# Side-chain edits in a nanobody designed against a DUF2384 protein

The target is a DUF2384 domain-containing protein from an Actinomycetes bacterium, and the sequence used may be one domain of it. The site is a largely helical surface where small and hydrophobic side chains lie among arginines and lysines, next to an N-terminal loop.

Target sequence: MVRKGQVVSARTAAAVSKAALRASEYLGLKQKEFAQIVGVSPTKVSHLWAADYQLNSSIKSERENSILFIRLFKSLDAVLSDKEAARVWLRGENTALGDSPFNLIQSIEGLVHVVNYLESQQRQMDQ

Starting binder, a 113-residue nanobody: QVQLVESGGGLVQPGRSLRLSCAASGYISSLILMAWYRQAPGKQRELVASILLFGIIEYADSVKGRFTISRDNGKNTVYLQMNSLKPEDTAVYYCNVDFSSYWGQGTQVTVSS

Predicted starting complex, target first:
């Protein structure tokens, strides 16, 4: 059975957008920085800020990047448990990663890399 | 691969309550979004409720005020408390996580006199 995903996905996509925006605010990102990381066009940036945004399933890259960014936040918060430490870590040079996490997450490849790194660190802490 | 097991369905009279559970296992460390969908005979699958981090919850208009979604991150489990059930709620209920293309078998809810 072919599913219509349009209405259901739009509601879910809006929820993902809200979570990603809250994570970006927690991490101290400027609107343009957040937009670059998740692949949102400049014309959508003010709509995201005003909660007028609609990231939906028809823009698969925005949804996927937003979920990866939320994963980054979740793992980083679990590892550091401190807002200011997380903000400093994001922009600081990281020898294990070979660059600052902020620079790395400007591309999808770097975003995945940083997420994997943080989730690995979280798993080590749980041992 | 993620595995999803829904439970808690049944046959109930209108006005009664049911509580659905969905346990996620396998590769599930992310579990950012957890959601309930339903599919009635001859209808398309539709979102019922979703829950994300930061306490962000969405409900279909038809269930607002009657259904409550919640999650237990320690057990990788999402719940759907369904109160004031109506015949229109009759469907197979499915859970989903992180927009996965994988679906479980679902759990049947039948609301009938």
């Amino acid at each position: 059975m072919v599913r219509k995903g349009q209405v259901v996905s739009a509601r879910t996509a809006a929820a993902v957008s809200k979570a990603a925006l809250r994570a970006s605010e927690y991490l101290g990102l400027k609107q343009k920085e957040f937009a670059q990381i998740v692949g949102v066009s400049p014309t959508k940036v003010s709509h995201l800020w005003a909660a007028d945004y609609q990231l939906n399933s028809s823009i698969k890259s925005e949804r996927e990047n937003s979920i990866l960014f939320i994963r980054l936040f979740k793992s980083l918060d679990a590892v550091l448990s401190d807002k200011e430490a997380a903000r400093v870590w994001l922009r600081g040079e990281n020898t294990a990663l070979g660059d600052s996490p902020f620079n790395l997450i400007q591309s999808i490849e770097g975003l995945v890399h940083v997420v994997n790194y943080l989730e690995s660190q979280q798993r080590q802490m749980d041992q | 691969q993620v595995q999803l097991v829904e439970s808690g369905g049944g046959l109930v009279q209108p006005g009664r309550s049911l509580r659905l559970s969905c346990a996620a296992s396998g590769y599930i460390s992310s579990l950012i979004l957890m959601a309930w969908y339903r599919q009635a005979p001859g209808k398309q699958r539709e979102l019922v409720a979703s829950i994300l981090l930061f306490g962000i919850i969405e409900y279909a208009d038809s269930v607002k005020g009657r259904f409550t979604i919640s999650r237990d991150n320690g057990k990788n489990t999402v719940y759907l408390q369904m109160n004031s059930l109506k015949p229109e709620d009759t469907a197979v209920y499915y859970c989903n996580v992180d927009f996965s293309s994988y679906w479980g078998q679902g759990t049947q809810v039948t609301v009938s006199s």

Numbering is sequential along each chain and follows no antibody scheme. All structures and binding changes are computational predictions, with no laboratory measurement behind them. Each variant is compared with the parent sequence, meaning the best design up to that point.

## Serine 30 to tryptophan

Binder Ser30, in CDR1, rests against target Arg71, and its backbone hydrogen-bonds to Lys74. In essence, what tryptophan does here is reduce predicted binding, and the parent sequence is kept. The variant has no reliable modelled placement, possibly because the indole is too bulky for this position.

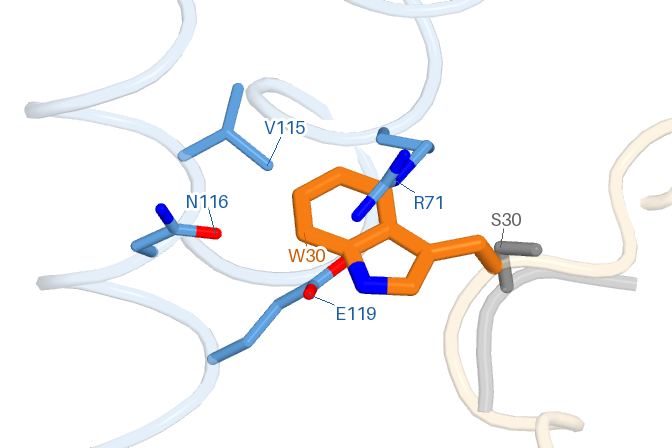
Serine 30 to tryptophan near target Arg71 and Glu119, with the old side chain gray, the new one orange and target residues blue. In every panel, a dashed line is a polar contact in that particular model; the text counts only contacts that most of the models share.

## Serine 29 to tyrosine

Binder Ser29, also in CDR1, only grazes target Lys74 and Glu119. Taken alone, the tyrosine variant is predicted to bind far more tightly and becomes the parent sequence.

Tyr29 lies against target Glu119, Gln122, Arg123 and Asp126, hydrogen-bonds to Asp126, and makes the backbone bond to Lys74 that Ser30 loses. Binder Tyr27 also gains a hydrogen bond and packing with Glu119. The ring probably covers the aliphatic parts of these polar side chains while offering a hydroxyl to the carboxylate, extending the interface onto the C-terminal helix.

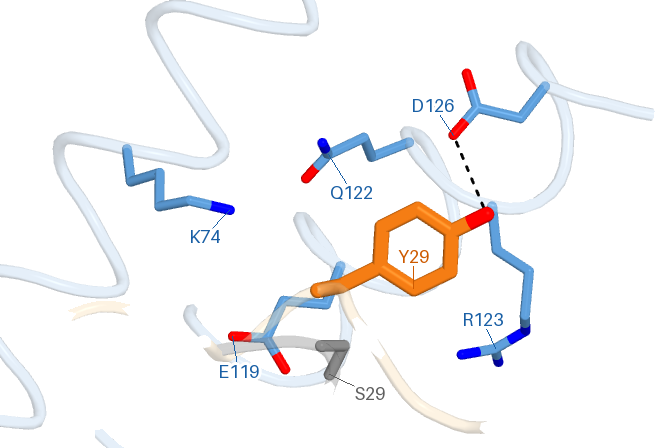
Serine 29 to tyrosine, with target Lys74, Glu119, Gln122, Arg123 and Asp126.

## Leucine 33 to arginine and phenylalanine 54 to tryptophan

Binder Leu33 in CDR1 brushes target Thr12. Phe54 in CDR2 contacts Ala19, Arg22, Ala23 and Phe73, with a backbone hydrogen bond to Arg22. These edits together make the binder much worse in prediction and are dropped. No dependable complex emerges. Added charge near a hydrophobic surface or crowding by the larger ring could be responsible.

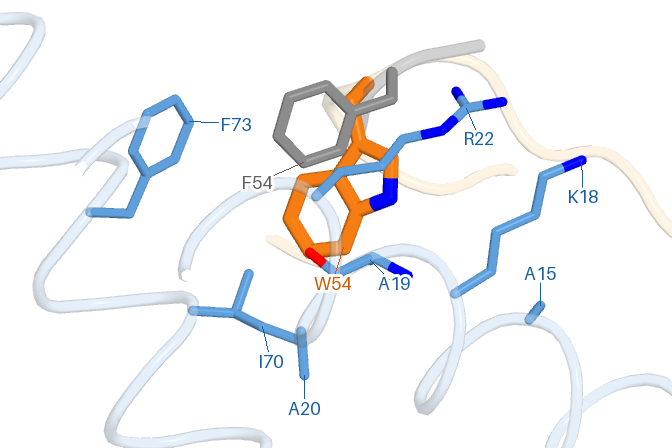
Phenylalanine 54 to tryptophan, with target Ala19, Arg22, Ile70 and Phe73.

## Tyrosine 27 to valine

Binder Tyr27 in CDR1 lies against target Glu119 and hydrogen-bonds to it. What valine does is sharply reduce predicted binding, so tyrosine stays. The variant's position on the target is uncertain. Valine lacks both the reach and the hydroxyl for that contact, and it may also alter the loop's shape.

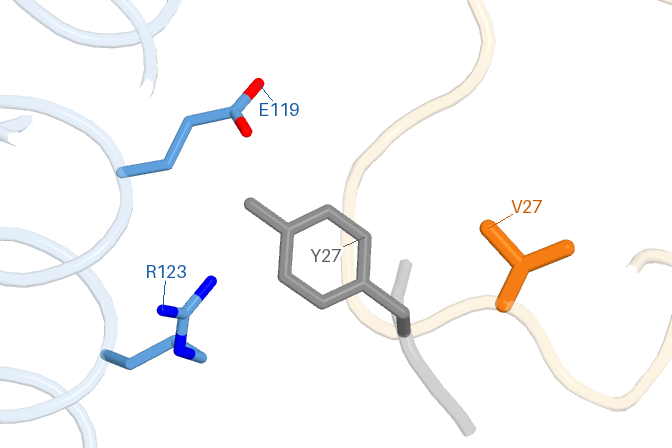
Tyrosine 27 to valine, with target Glu119 and Arg123.

## Leucine 31 to aspartate

Binder Leu31 in CDR1 makes only marginal contact with target Lys74. On its own, the aspartate variant is expected to bind far less tightly than the parent sequence and is discarded. It has no trustworthy docked arrangement. So slight a contact explains little, though leucine may help support CDR1.

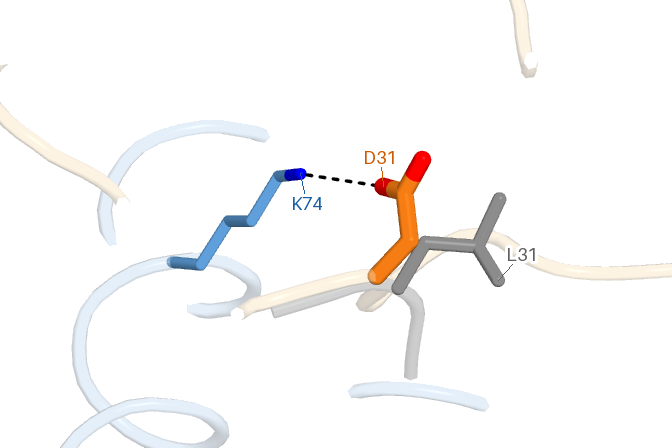
Leucine 31 to aspartate, with target Lys74.

## Isoleucine 32 to aspartate

Binder Ile32 in CDR1 nestles against target Ile70, Arg71 and Lys74. Aspartate makes the modelled binding much worse and is not retained.

Asp32 forms a salt bridge with Lys74, and binder Glu58 gains one with target Lys18, but the packing at position 32 disappears along with the Tyr27 contacts to Glu119. Ion pairs apparently cannot replace the hydrophobic contact here.

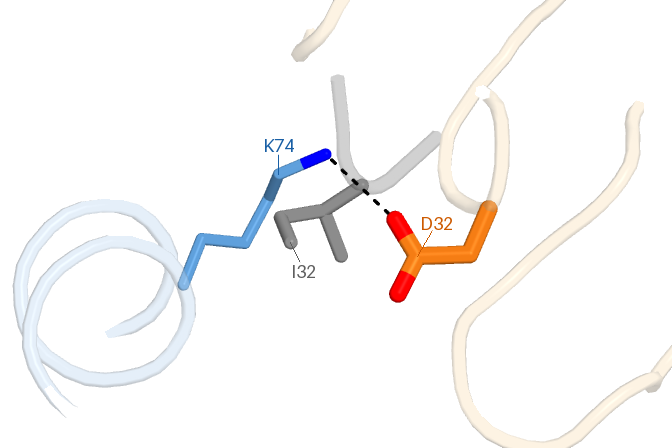
Isoleucine 32 to aspartate, with target Lys74.

## Tyrosine 29 to leucine and serine 30 to glutamate

Binder Tyr29 spans the target patch from Glu119 to Asp126, while Ser30 touches Arg71. What this pair does is greatly weaken predicted binding, leaving the parent sequence in place. The complex is not modelled with confidence. Leucine cannot hydrogen-bond to Asp126 through its side chain, but its effect is inseparable from that of the glutamate.

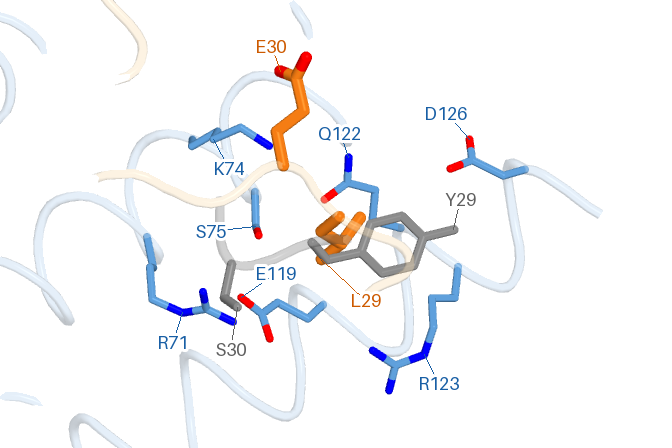
Tyrosine 29 to leucine and serine 30 to glutamate, with target Arg71, Glu119, Arg123 and Asp126.

## Tyrosine 29 to asparagine and phenylalanine 99 to glutamine

Binder Tyr29 contacts the target's C-terminal helix, and Phe99 in CDR3 sits among target Gln6, Val8, Thr12, Val16 and Ile67. Taken together, the edits are predicted to give far looser binding and are set aside. No clear binding mode is found. Replacing two rings with amides plausibly removes too much packing, though neither edit is isolated here.

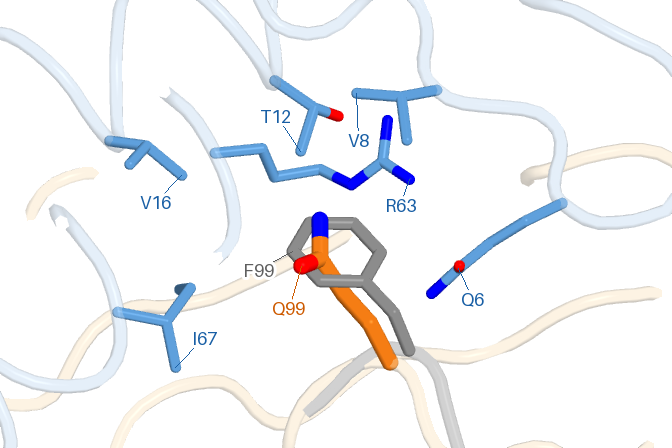
Phenylalanine 99 to glutamine, with target Val8, Thr12, Val16 and Ile67.

## Tyrosine 29 to asparagine

This variant changes only binder Tyr29, the hydrogen-bond partner of target Asp126. The edit makes predicted binding much worse, and the parent sequence stands.

Asn29 scarcely reaches Glu119 and Arg123, Tyr27 loses its packing against Glu119, and the binder's Arg71 comes close to the like-charged target Lys74. Asparagine seems too short for the patch. Since this edit is so costly alone, the preceding variant says little about Phe99.

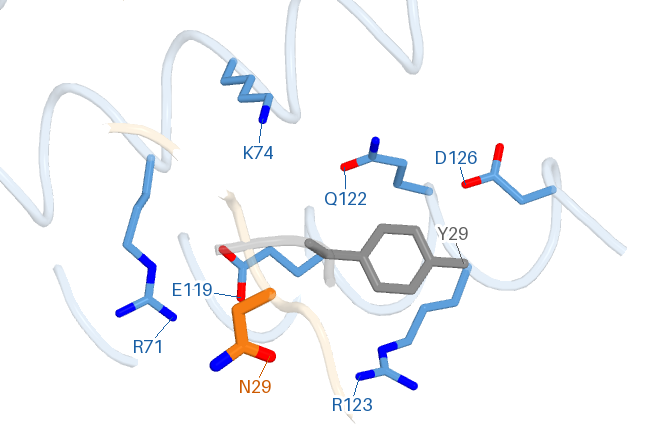
Tyrosine 29 to asparagine, with target Lys74, Glu119, Arg123 and Asp126.

## Tyrosine 29 to phenylalanine and aspartate 98 to serine

Binder Tyr29 supplies both ring packing and a bond to target Asp126, whereas Asp98 in CDR3 has no persistent target contact. What these edits do is cut predicted binding steeply, and neither is kept. The variant cannot be placed reliably. The missing hydroxyl may matter, but so may an effect of serine on CDR3.

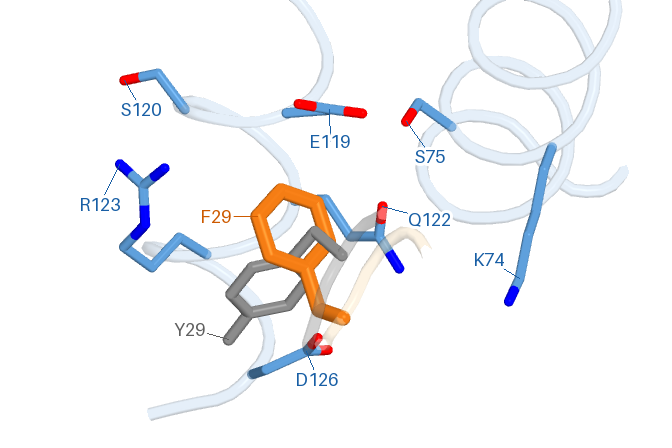
Tyrosine 29 to phenylalanine, with target Glu119, Gln122, Arg123 and Asp126.

## Serine 50 to aspartate

Binder Ser50 in CDR2 lightly touches target Thr12. By itself, the aspartate variant is expected to bind far less tightly, so serine remains. The model settles on no credible complex. A carboxylate here may be shielded from water without a compensating partner.

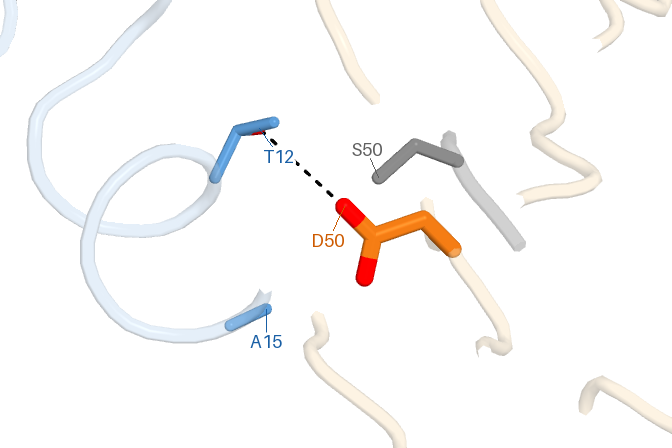
Serine 50 to aspartate, with target Thr12 and Ala15.

## Tyrosine 29 to histidine

Binder Tyr29 covers target Glu119, Gln122 and Arg123 and reaches Asp126. Histidine makes the binder much worse in prediction and is rejected. His29 merely skims Gln122 and Arg123, and Tyr27 loses its hold on Glu119. A smaller polar ring appears unable to span the same surface.

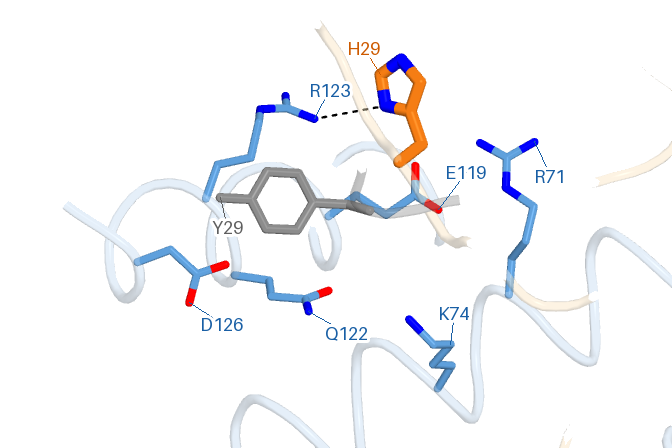
Tyrosine 29 to histidine, with target Glu119, Gln122, Arg123 and Asp126.

## Aspartate 98 to asparagine and serine 101 to glutamate

Neither binder Asp98 nor Ser101, both in CDR3, contacts the target steadily. What the two edits do is boost predicted binding, and the variant becomes the parent sequence.

Asn98 meets target Ile67. Glu101 forms salt bridges with Arg3 and Lys60, plus backbone hydrogen bonds with Lys4 and Gly5. Binder Leu4 now touches target Met1, Ile32 reaches Ile67, and Tyr37 bonds to the Val7 backbone. Tyr27 loses its Glu119 contacts, and Phe54 its backbone bond to Arg22. Moving the negative charge toward the basic N-terminal loop probably suits the site, although neither edit can be credited separately.

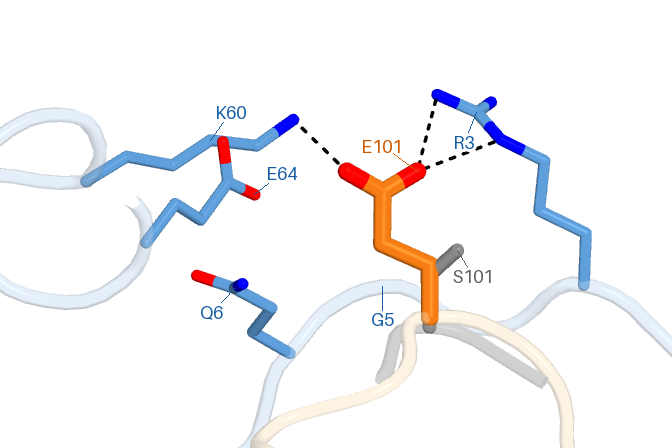
Serine 101 to glutamate, with target Arg3, Gly5 and Lys60.

## Glutamate 58 to tryptophan

Binder Glu58 in CDR2 lies alongside target Arg11. Taken alone, the tryptophan variant is predicted to bind far less tightly and is not carried forward.

Trp58 still contacts Arg11, but binder Leu4 and Tyr37 lose their contacts with target Met1 and Val7. Removing an acid from a basic neighbourhood may be unfavorable, though the local contacts do not explain those losses.

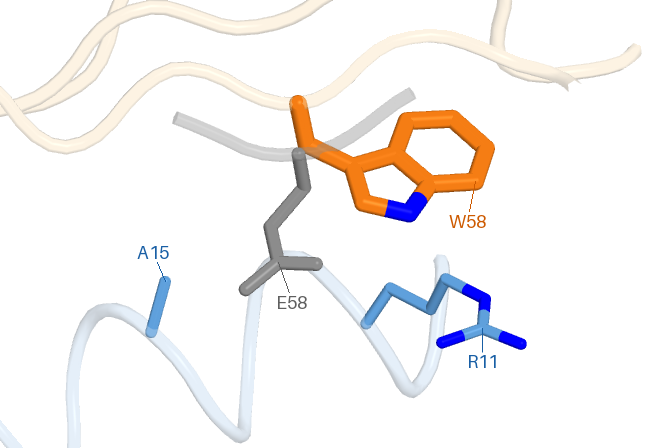
Glutamate 58 to tryptophan, with target Arg11 and Ala15.

## Phenylalanine 99 to lysine and serine 100 to asparagine

Binder Phe99 is now surrounded by target Gln6, Val8, Thr12, Val16, Arg63 and Ile67, with a backbone bond to Gln6. Ser100 sits at the fringe of Gly5 and Gln6. The edits make computed binding much worse, and both are dropped. No convincing pose results. Lysine is probably ill suited to a mostly nonpolar pocket beside an arginine, but asparagine may contribute.

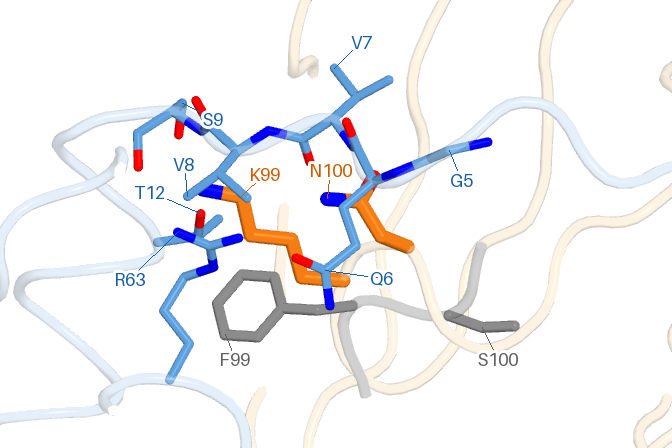
Phenylalanine 99 to lysine and serine 100 to asparagine, with target Gln6, Val8, Thr12 and Arg63.

## Tyrosine 29 to arginine

Binder Tyr29 retains its packing along the target's C-terminal helix and its bond to Asp126. What arginine does is markedly reduce predicted binding, so tyrosine is kept.

Arg29 forms a salt bridge with Glu119 but also lies against the like-charged target Arg71. Binder Leu33 gains contact with target Val16 and Tyr59 with Arg11, while packing against Met1 and Val7 is lost. The ion pair seems a poor exchange for the ring's broad coverage.

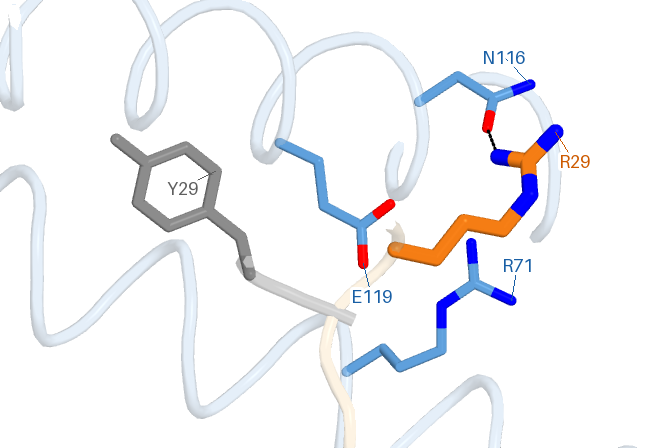
Tyrosine 29 to arginine, with target Arg71, Asn116 and Glu119.

## Tyrosine 59 to methionine

Binder Tyr59 in CDR2 has only glancing contact with target Arg11. On its own, the methionine variant is expected to bind less tightly, and the parent sequence is unchanged. Met59 gains a backbone hydrogen bond to Arg11, but binder Leu4 and Tyr37 lose their contacts with the N-terminal loop. How the edit causes this is unclear.

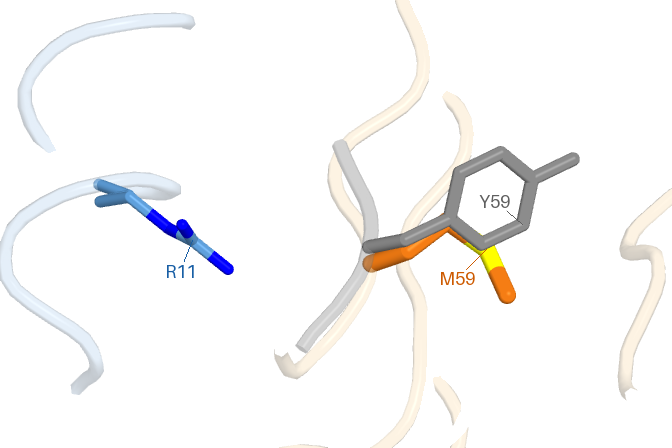
Tyrosine 59 to methionine, with target Arg11.

## Leucine 52 to isoleucine

Binder Leu52 in CDR2 rests on target Ala15, Val16 and Ala19. Isoleucine makes predicted binding far better, and the variant becomes the parent sequence.

Ile52 touches the same residues. Binder Tyr27 regains its hydrogen bond and packing with Glu119, Arg45 is no longer near the like-charged target Lys4, and Phe99 loses its packing against Gln6. The β-branched side chain may seat the binder slightly differently, but the local contacts do not explain so large a gain.

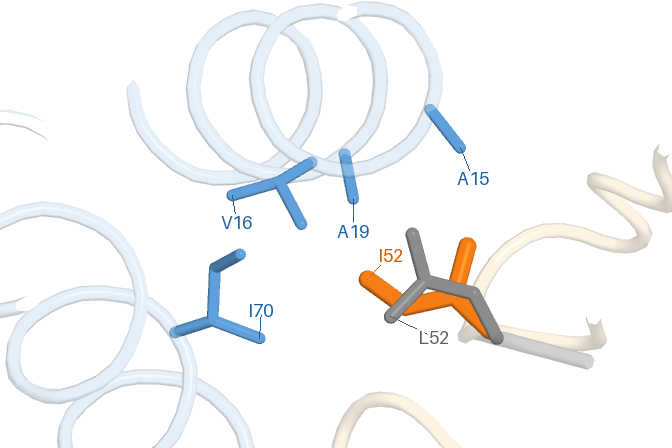
Leucine 52 to isoleucine, with target Ala15, Val16, Ala19 and Ile70.

## The resulting design

The best design carries serine 29 to tyrosine, leucine 52 to isoleucine, aspartate 98 to asparagine and serine 101 to glutamate. Its interface is modelled with confidence, and it is predicted to bind far better than the starting nanobody.

Final sequence: QVQLVESGGGLVQPGRSLRLSCAASGYIYSLILMAWYRQAPGKQRELVASIILFGIIEYADSVKGRFTISRDNGKNTVYLQMNSLKPEDTAVYYCNVNFSEYWGQGTQVTVSS

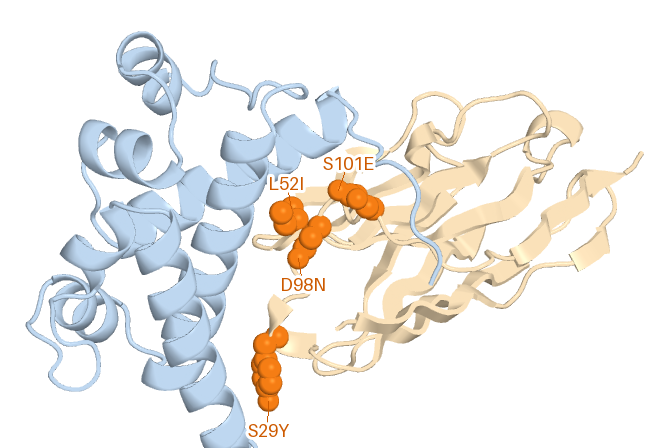
The whole final complex, with the target pale blue, the binder pale orange and side chains that differ from the start as orange spheres.

## What the predictions favor

The predictions favor a hydrophobic centre: binder Ile52 over target Ala15, Val16 and Ala19, and Ile32 against Ile67 and Ile70. Phe54 and Phe99 fill out this surface, although they are changed only in paired edits.

On the target's C-terminal helix, the preference is for binder Tyr27 at Glu119 and Tyr29 reaching Asp126, with serine over tryptophan at position 30. Basic parts of the site are matched by acids, with binder Glu58 near Arg11 and Lys18, and Glu101 at Arg3. The latter is supported only in combination with Asn98.

The edits to avoid, on these predictions, are aspartate at binder positions 31, 32 and 50, tryptophan at 30 and 58, methionine at 59, and replacement of either CDR1 tyrosine. A new salt bridge that comes at the cost of packing, as at positions 29 and 32, is not favored.